Biochemist: The target is DNA polymerase III subunit delta from an unclassified Nostoc, possibly just one domain of it.

Target sequence: MSVYLYYGENSYLLNQRTDYLVNQNVHPEWKVFNYVKLFGDEKNIAAKVFTEVMTLPFGEGNKIIHTNSDSLIGSLLNEDNNQELENHFSRIPSSNILLITGNKKPDSRKTVVKTILKYAQQEEFPLLSSWDKKGIVNLIGKYAAIHQVKLTPDVTNYLAEAIGNNTARAANSLNLLFMQVEK

Starting binder: MKFSAEELAAEIRKQAKKQVEFDRENGIEVTDKSEEEFMLHGVDDVIKYNPEQAEELRKLRDAVKKKLFG

Structural biologist: Every structure and effect on binding here is computed, not measured in a laboratory.

Biochemist: Does Q to N at binder position 19 raise, lower or preserve binding?

Structural biologist: It lowers predicted binding. Q19, in the first helix, hydrogen-bonds to the target backbone at M54 and L56 and rests against T55. With asparagine, the binder has no reliable placement. The shorter amide may fall short in this setting.

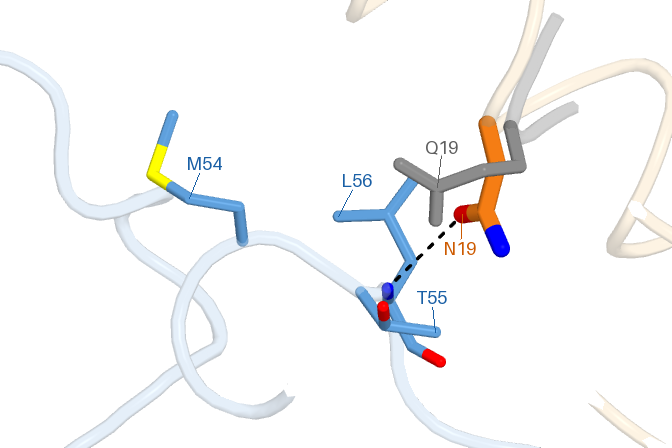
Q to N at position 19 near target M54, T55 and L56, with the old side chain gray, the new one orange and target residues blue. Each close-up shows one of several predicted models, with close polar atoms joined by dashes; the text counts only contacts that most of the models share.

Biochemist: Does Q to A at position 19 make it a weaker binder?

Structural biologist: Yes, weaker in the prediction, and again without a dependable placement. Alanine has no side-chain amide, so losing those hydrogen bonds is a plausible cause.

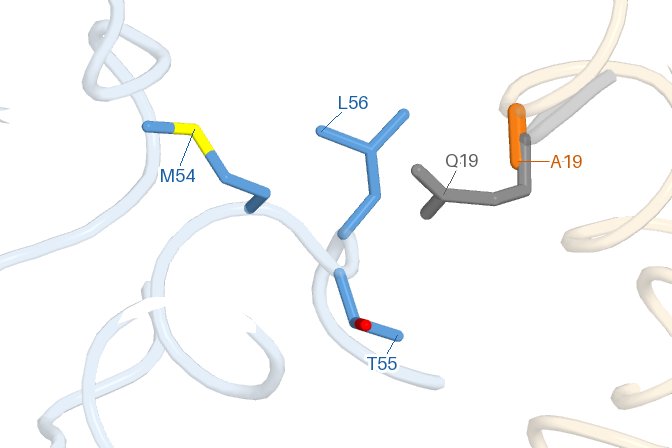
Q to A at position 19, with target M54, T55 and L56.

Biochemist: Predict complex formation with Q to L at position 15, Q to N at 19 and Y to K at 49.

Structural biologist: It is predicted to be disfavoured. In the starting design, Q15 hydrogen-bonds to the target's P57 backbone and touches F58. Y49, in the second helix, lies against target K37 and L38 and bonds to the F39 backbone. The variant's position is uncertain. N19 alone is already harmful here, so this says little about the others.

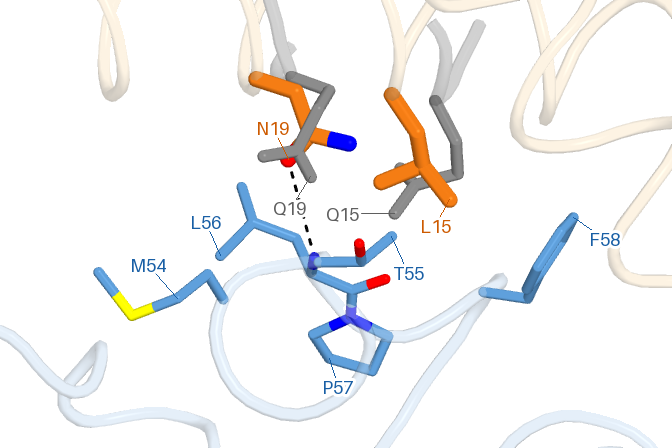
Q to L at position 15 and Q to N at 19, with target M54 through F58.

Biochemist: What happens to affinity with Q to R at position 15, E to Y at 36, Y to R at 49 and E to A at 55?

Structural biologist: Predicted affinity falls. Binder E36 and E55 have no consistent target contacts to lose, while the arginines replace residues that do. But no trustworthy arrangement emerges, and I cannot single out a mutation.

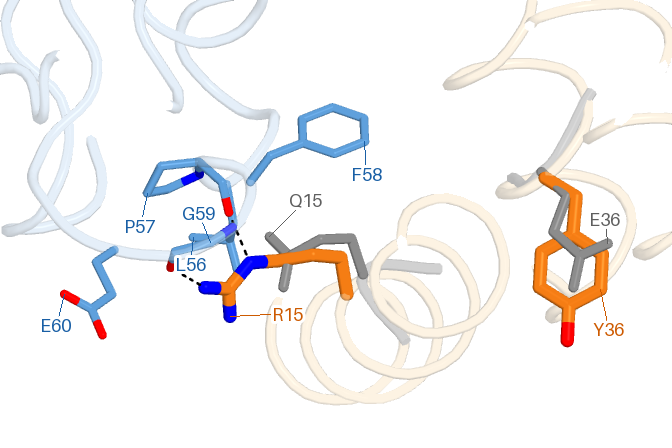
Q to R at position 15 and E to Y at 36, with target L56 through E60.

Biochemist: With E to R at position 11, is the binder stronger or weaker?

Structural biologist: Weaker, as modelled, with no settled position. E11, in the first helix, lies against target W30 and F58 and hydrogen-bonds to the G59 backbone. A carboxylate can accept a bond from a backbone NH, which arginine's side chain cannot.

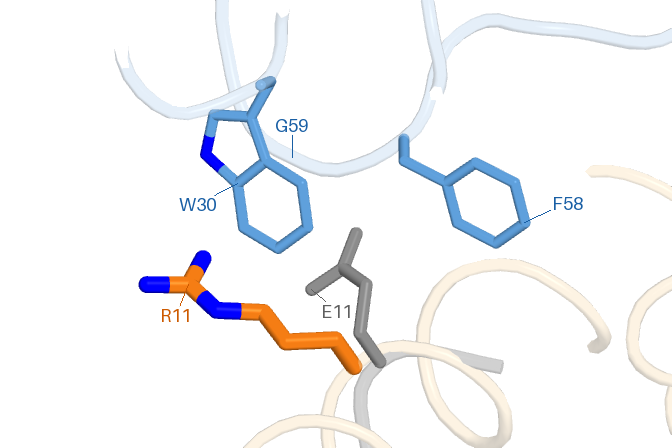
E to R at position 11, with target W30, F58 and G59.

Biochemist: Would K to D at position 48 be a gain or a loss?

Structural biologist: Neither, by prediction. This second-helix lysine forms a salt bridge with target E42, while aspartate finds no steady partner. Binder V46 gains target F33, and binder Q19 loses target T55. The bridge seems dispensable, and the starting sequence remains the working design.

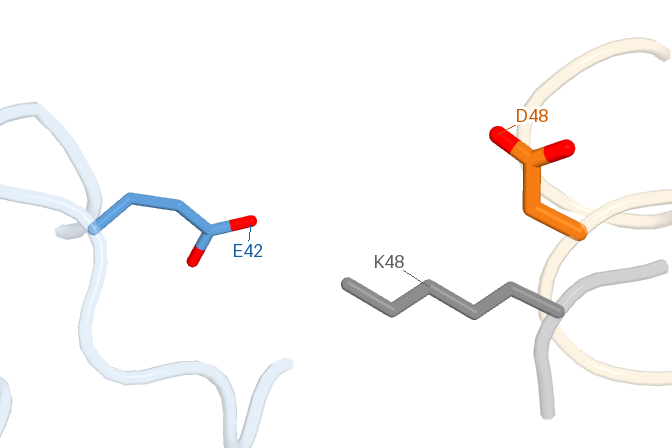
K to D at position 48, with target E42.

Biochemist: Does E to W at position 11 raise, lower or preserve binding?

Structural biologist: It lowers computed binding. An aromatic ring might seem suited to the target's W30 and F58, but the binder cannot be placed reliably. Tryptophan is bulky and presumably cannot reproduce glutamate's bond to target G59.

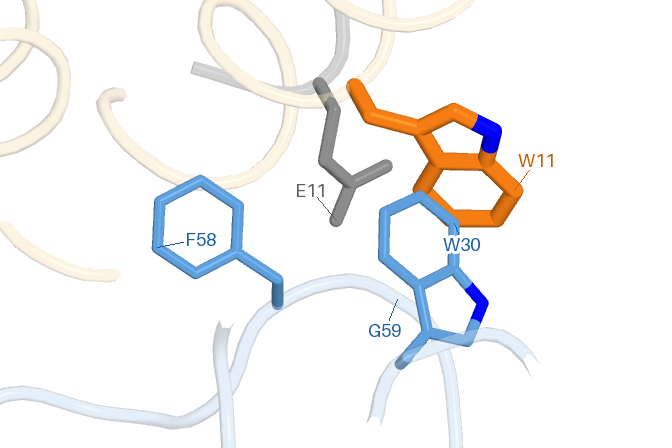
E to W at position 11, with target W30, F58 and G59.

Biochemist: I wonder whether E to K at position 11 weakens binding.

Structural biologist: Yes, it is predicted to, and the placement is again uncertain. Lysine keeps a flexible chain but reverses the charge. All three replacements lack the carboxylate, suggesting that it matters beside target G59.

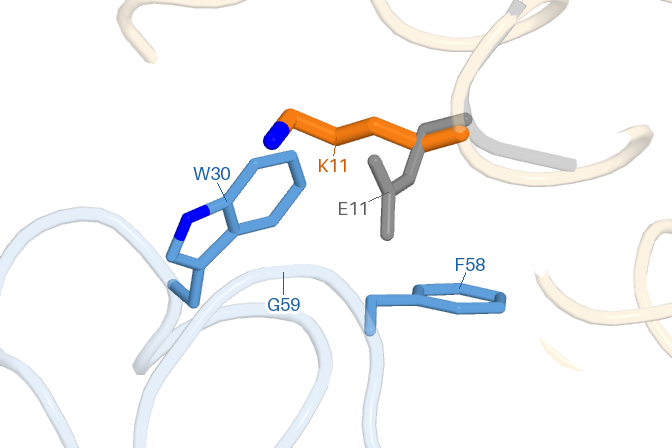
E to K at position 11, laid onto the earlier design's pose, with target W30, F58 and G59.

Biochemist: Predict complex formation with Q to L at position 15 alone.

Structural biologist: It is predicted to be strongly favoured. Leucine gives up the hydrogen bond to target P57 but nestles against L56, P57 and F58, and binder L8 also reaches F58. Covering this hydrophobic loop appears to be worth more than the polar bond. This becomes the working design.

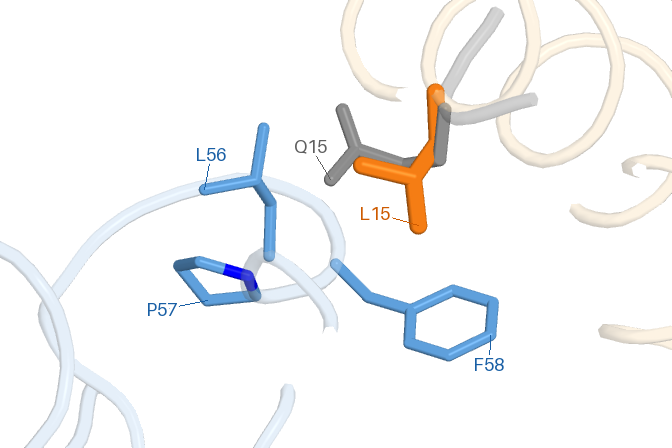
Q to L at position 15, with target L56, P57 and F58.

Biochemist: What do K to R at position 14, D to Y at 23 and Y to K at 49 do to affinity?

Structural biologist: They raise predicted affinity. Positions 14 and 23, in the first helix, previously had no steady contacts. Now R14 grazes target P57 and G59, and Y23 brushes T51, M54 and T55. K49 meets target K37 more lightly than tyrosine does. Binder E11 loses target F58, and binder D45 loses its salt bridge to target K48. Such faint new contacts hardly explain the gain, but all three mutations join the working design.

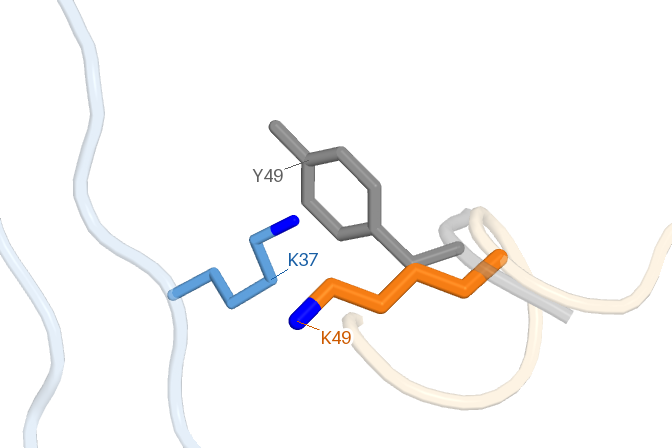
Y to K at position 49 near target K37, with the old binder laid onto the new pose.

Biochemist: In this background, does Q to N at position 19 give a stronger or weaker binder?

Structural biologist: Much weaker, in the model. Q19 still bonds to the target backbone at M54 and L56, and shortening it leaves no credible placement. These surroundings also seem to need glutamine's reach.

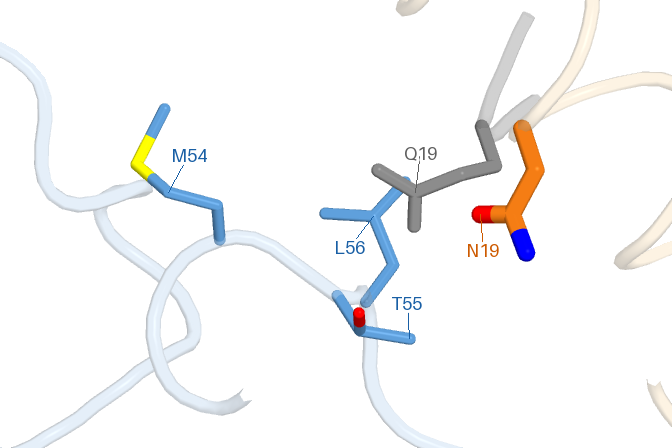
Q to N at position 19 in the updated binder, with target M54, T55 and L56.

Biochemist: Would L to Y at position 15 be a gain or a loss?

Structural biologist: A large predicted loss. Tyrosine touches target T55 and F58, giving up leucine's contacts with L56 and P57, and the binder shifts. New contacts form, including binder F22 with target L56, but binder Q19 loses target T55, and binder F38 loses T51 and T55. The ring is probably too large to sit where leucine does.

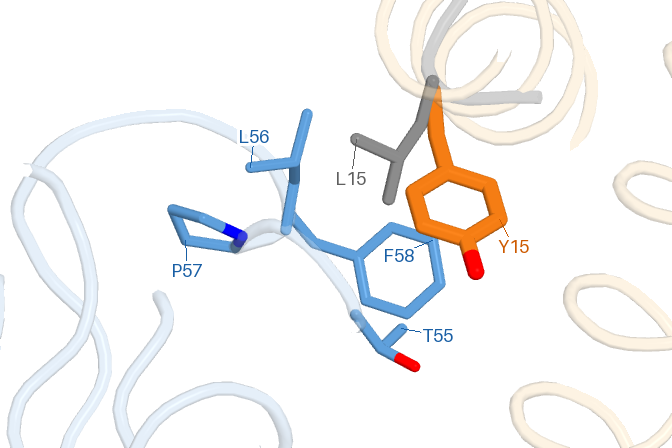
L to Y at position 15, with target T55 through F58.

Biochemist: Do F to W at position 22, H to L at 41 and D to T at 45 raise, lower or preserve binding?

Structural biologist: They lower predicted binding sharply. W22, in the first helix, meets target M54 and P93 just as phenylalanine does. Second-helix positions 41 and 45 lack steady contacts before and after. Binder Q19 gains target L56 and binder K49 bonds to the K37 backbone, but binder F38 and M39 lose target T55 and F58, respectively. The second helix may sit less well, though no one mutation can be blamed.

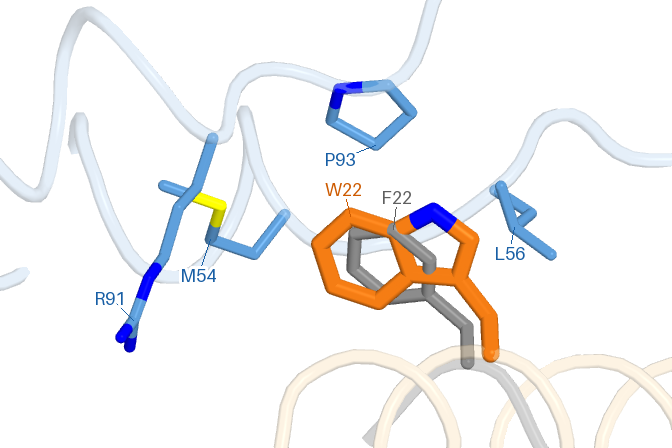
F to W at position 22, with target M54, L56, R91 and P93.

Biochemist: Is binding weaker with I to K at position 12, K to H at 18, F to Y at 22 and E to Q at 25?

Structural biologist: Yes, far weaker by prediction, with no convincing placement. All are in the first helix. Beforehand, I12 skims target F58, K18 skims L56, F22 rests on M54 and P93, and E25 has no regular partner. Adding a charge at 12 or a hydroxyl at 22 beside hydrophobic residues could be costly, but the effects cannot be separated.

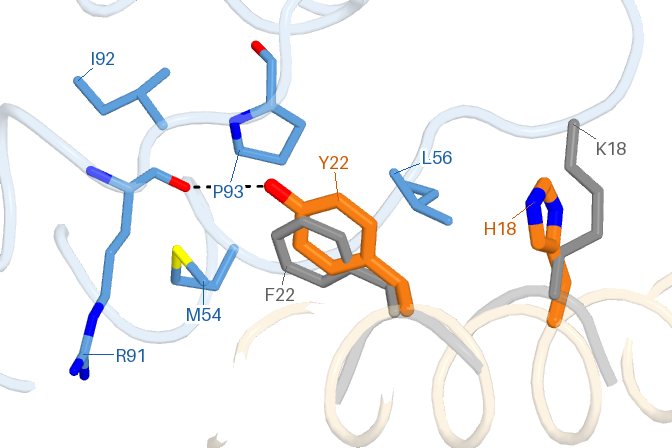
F to Y at position 22 and K to H at 18, with target M54, L56, R91, I92 and P93.

Biochemist: Predict complex formation with N to A at position 50.

Structural biologist: It is predicted to be favoured. This loop residue trades a light touch on target V32 for one on F33. Binder K2 and F3 gain target E29, and E11 regains F58, while binder M1 loses target V32 and F38 loses T51 and T55. A small nonpolar residue may let the binder settle differently beside F33. The working design takes A50.

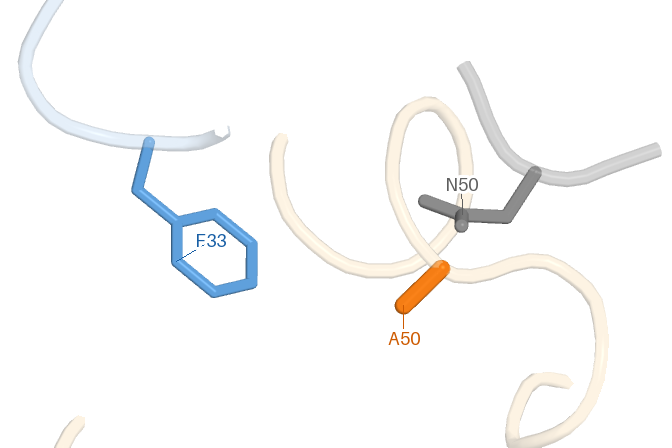
N to A at position 50 near target F33, with the old binder laid onto the new pose.

Biochemist: What do F to Y at position 3, K to E at 18 and V to I at 46 do to affinity?

Structural biologist: They greatly lower predicted affinity. F3, in the opening loop, lies against target E29 and W30, while Y3 bonds to the E29 backbone and touches W30 and F33. E18 meets target L56 more fully than lysine does. In the second helix, V46 touches target F33 and F58, whereas I46 touches V32 and F33. Losing F58 or putting an acid against L56 might hurt, but the contacts do not clearly explain so large a drop.

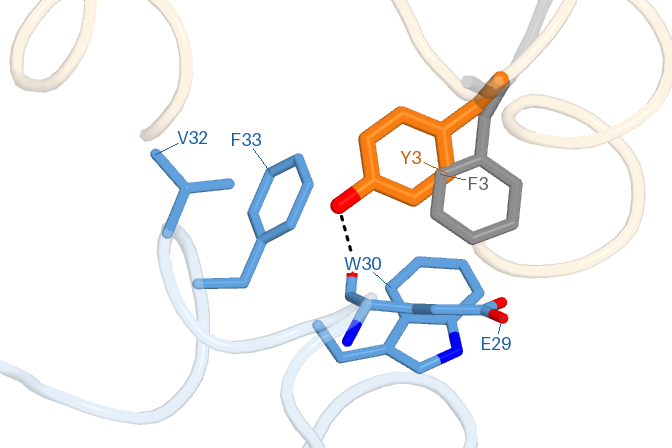
F to Y at position 3, with target E29, W30, V32 and F33.

Biochemist: Stronger or weaker with Q to N at position 19, F to W at 22, I to L at 28 and D to T at 45?

Structural biologist: Stronger, as predicted, so all four enter the working design. N19 keeps its contact and backbone bond with target L56 but lets go of M54 and T55. Binder Y23 now lies against M54 and bonds to its backbone, perhaps covering for the shorter amide. W22 retains target M54, L56 and P93, and loop residue L28 retains R91. T45 rests on target F58, which aspartate only grazes. Binder H41 gains target T55, while E11 loses F58. N19, W22 and T45 all appear in earlier losses, so context seems decisive.

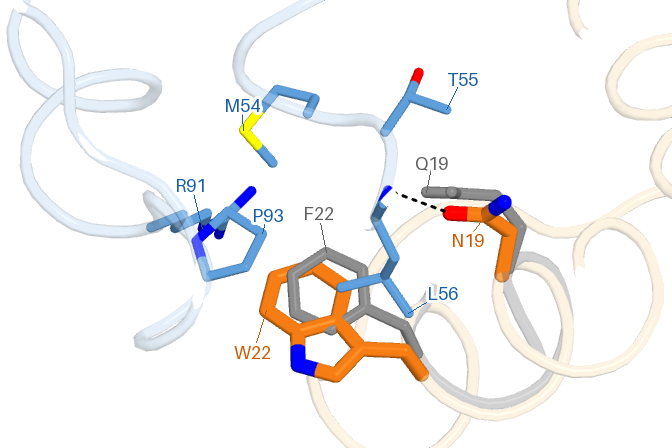
F to W at position 22 and Q to N at 19, with target M54, T55, L56, R91 and P93.

Biochemist: Would K to R at position 49 be a gain or a loss?

Structural biologist: Neither, in the prediction. Lysine lies against target V32 and F33. Arginine keeps F33 and hydrogen-bonds to the backbone at V32 and Y35, perhaps only repaying the cost of taking those groups out of water. K49 stays.

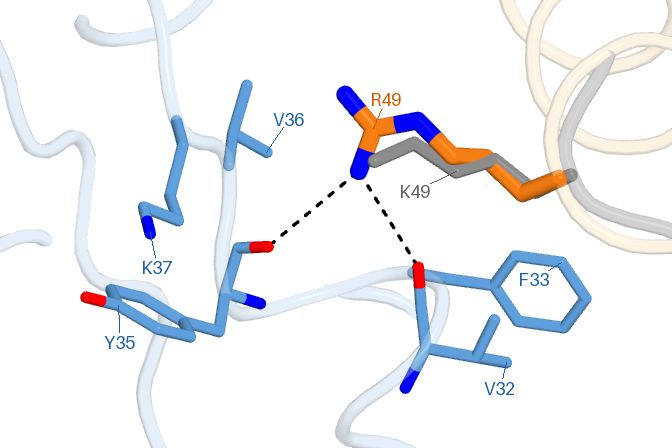
K to R at position 49, with target V32, F33, Y35, V36 and K37.

Biochemist: Which design is best overall?

Structural biologist: The working design from round 17, predicted to bind far better than the start, with a confidently modelled interface.

Its sequence: MKFSAEELAAEIRRLAKKNVEWYRENGLEVTDKSEEEFMLHGVDTVIKKAPEQAEELRKLRDAVKKKLFG

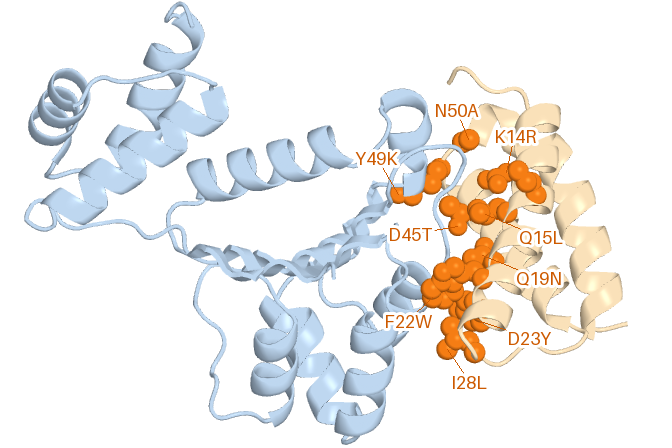
The final complex, with the target pale blue, the binder pale orange and side chains that differ from the start as orange spheres.

Biochemist: What does this target want from a binder?

Structural biologist: The predictions favour hydrophobic cover for its M54 to F58 loop, along with hydrogen bonds to the backbone. The clearest preference is leucine at binder position 15, against target L56, P57 and F58. Glutamate is favoured at 11, bonding to target G59. Position 19 suits an amide: glutamine in the earlier designs, or asparagine in the combination where binder Y23 bonds to target M54. An aromatic residue at 22 covers target M54, L56 and P93.

Around the target's W30 and F33, the best design uses nonpolar F3, L8, V46 and a small A50, with lysine or arginine equally acceptable at 49. Binder T45 and V46 add cover for target F58, and binder H41 hydrogen-bonds to target E52, though those contributions are not isolated.

The predictions argue against tyrosine at 15, a basic residue or tryptophan at 11, and shortening 19 on its own. They also caution against judging by polar contacts alone, since losing the salt bridge at 48 and adding hydrogen bonds at 49 each leave computed binding about the same.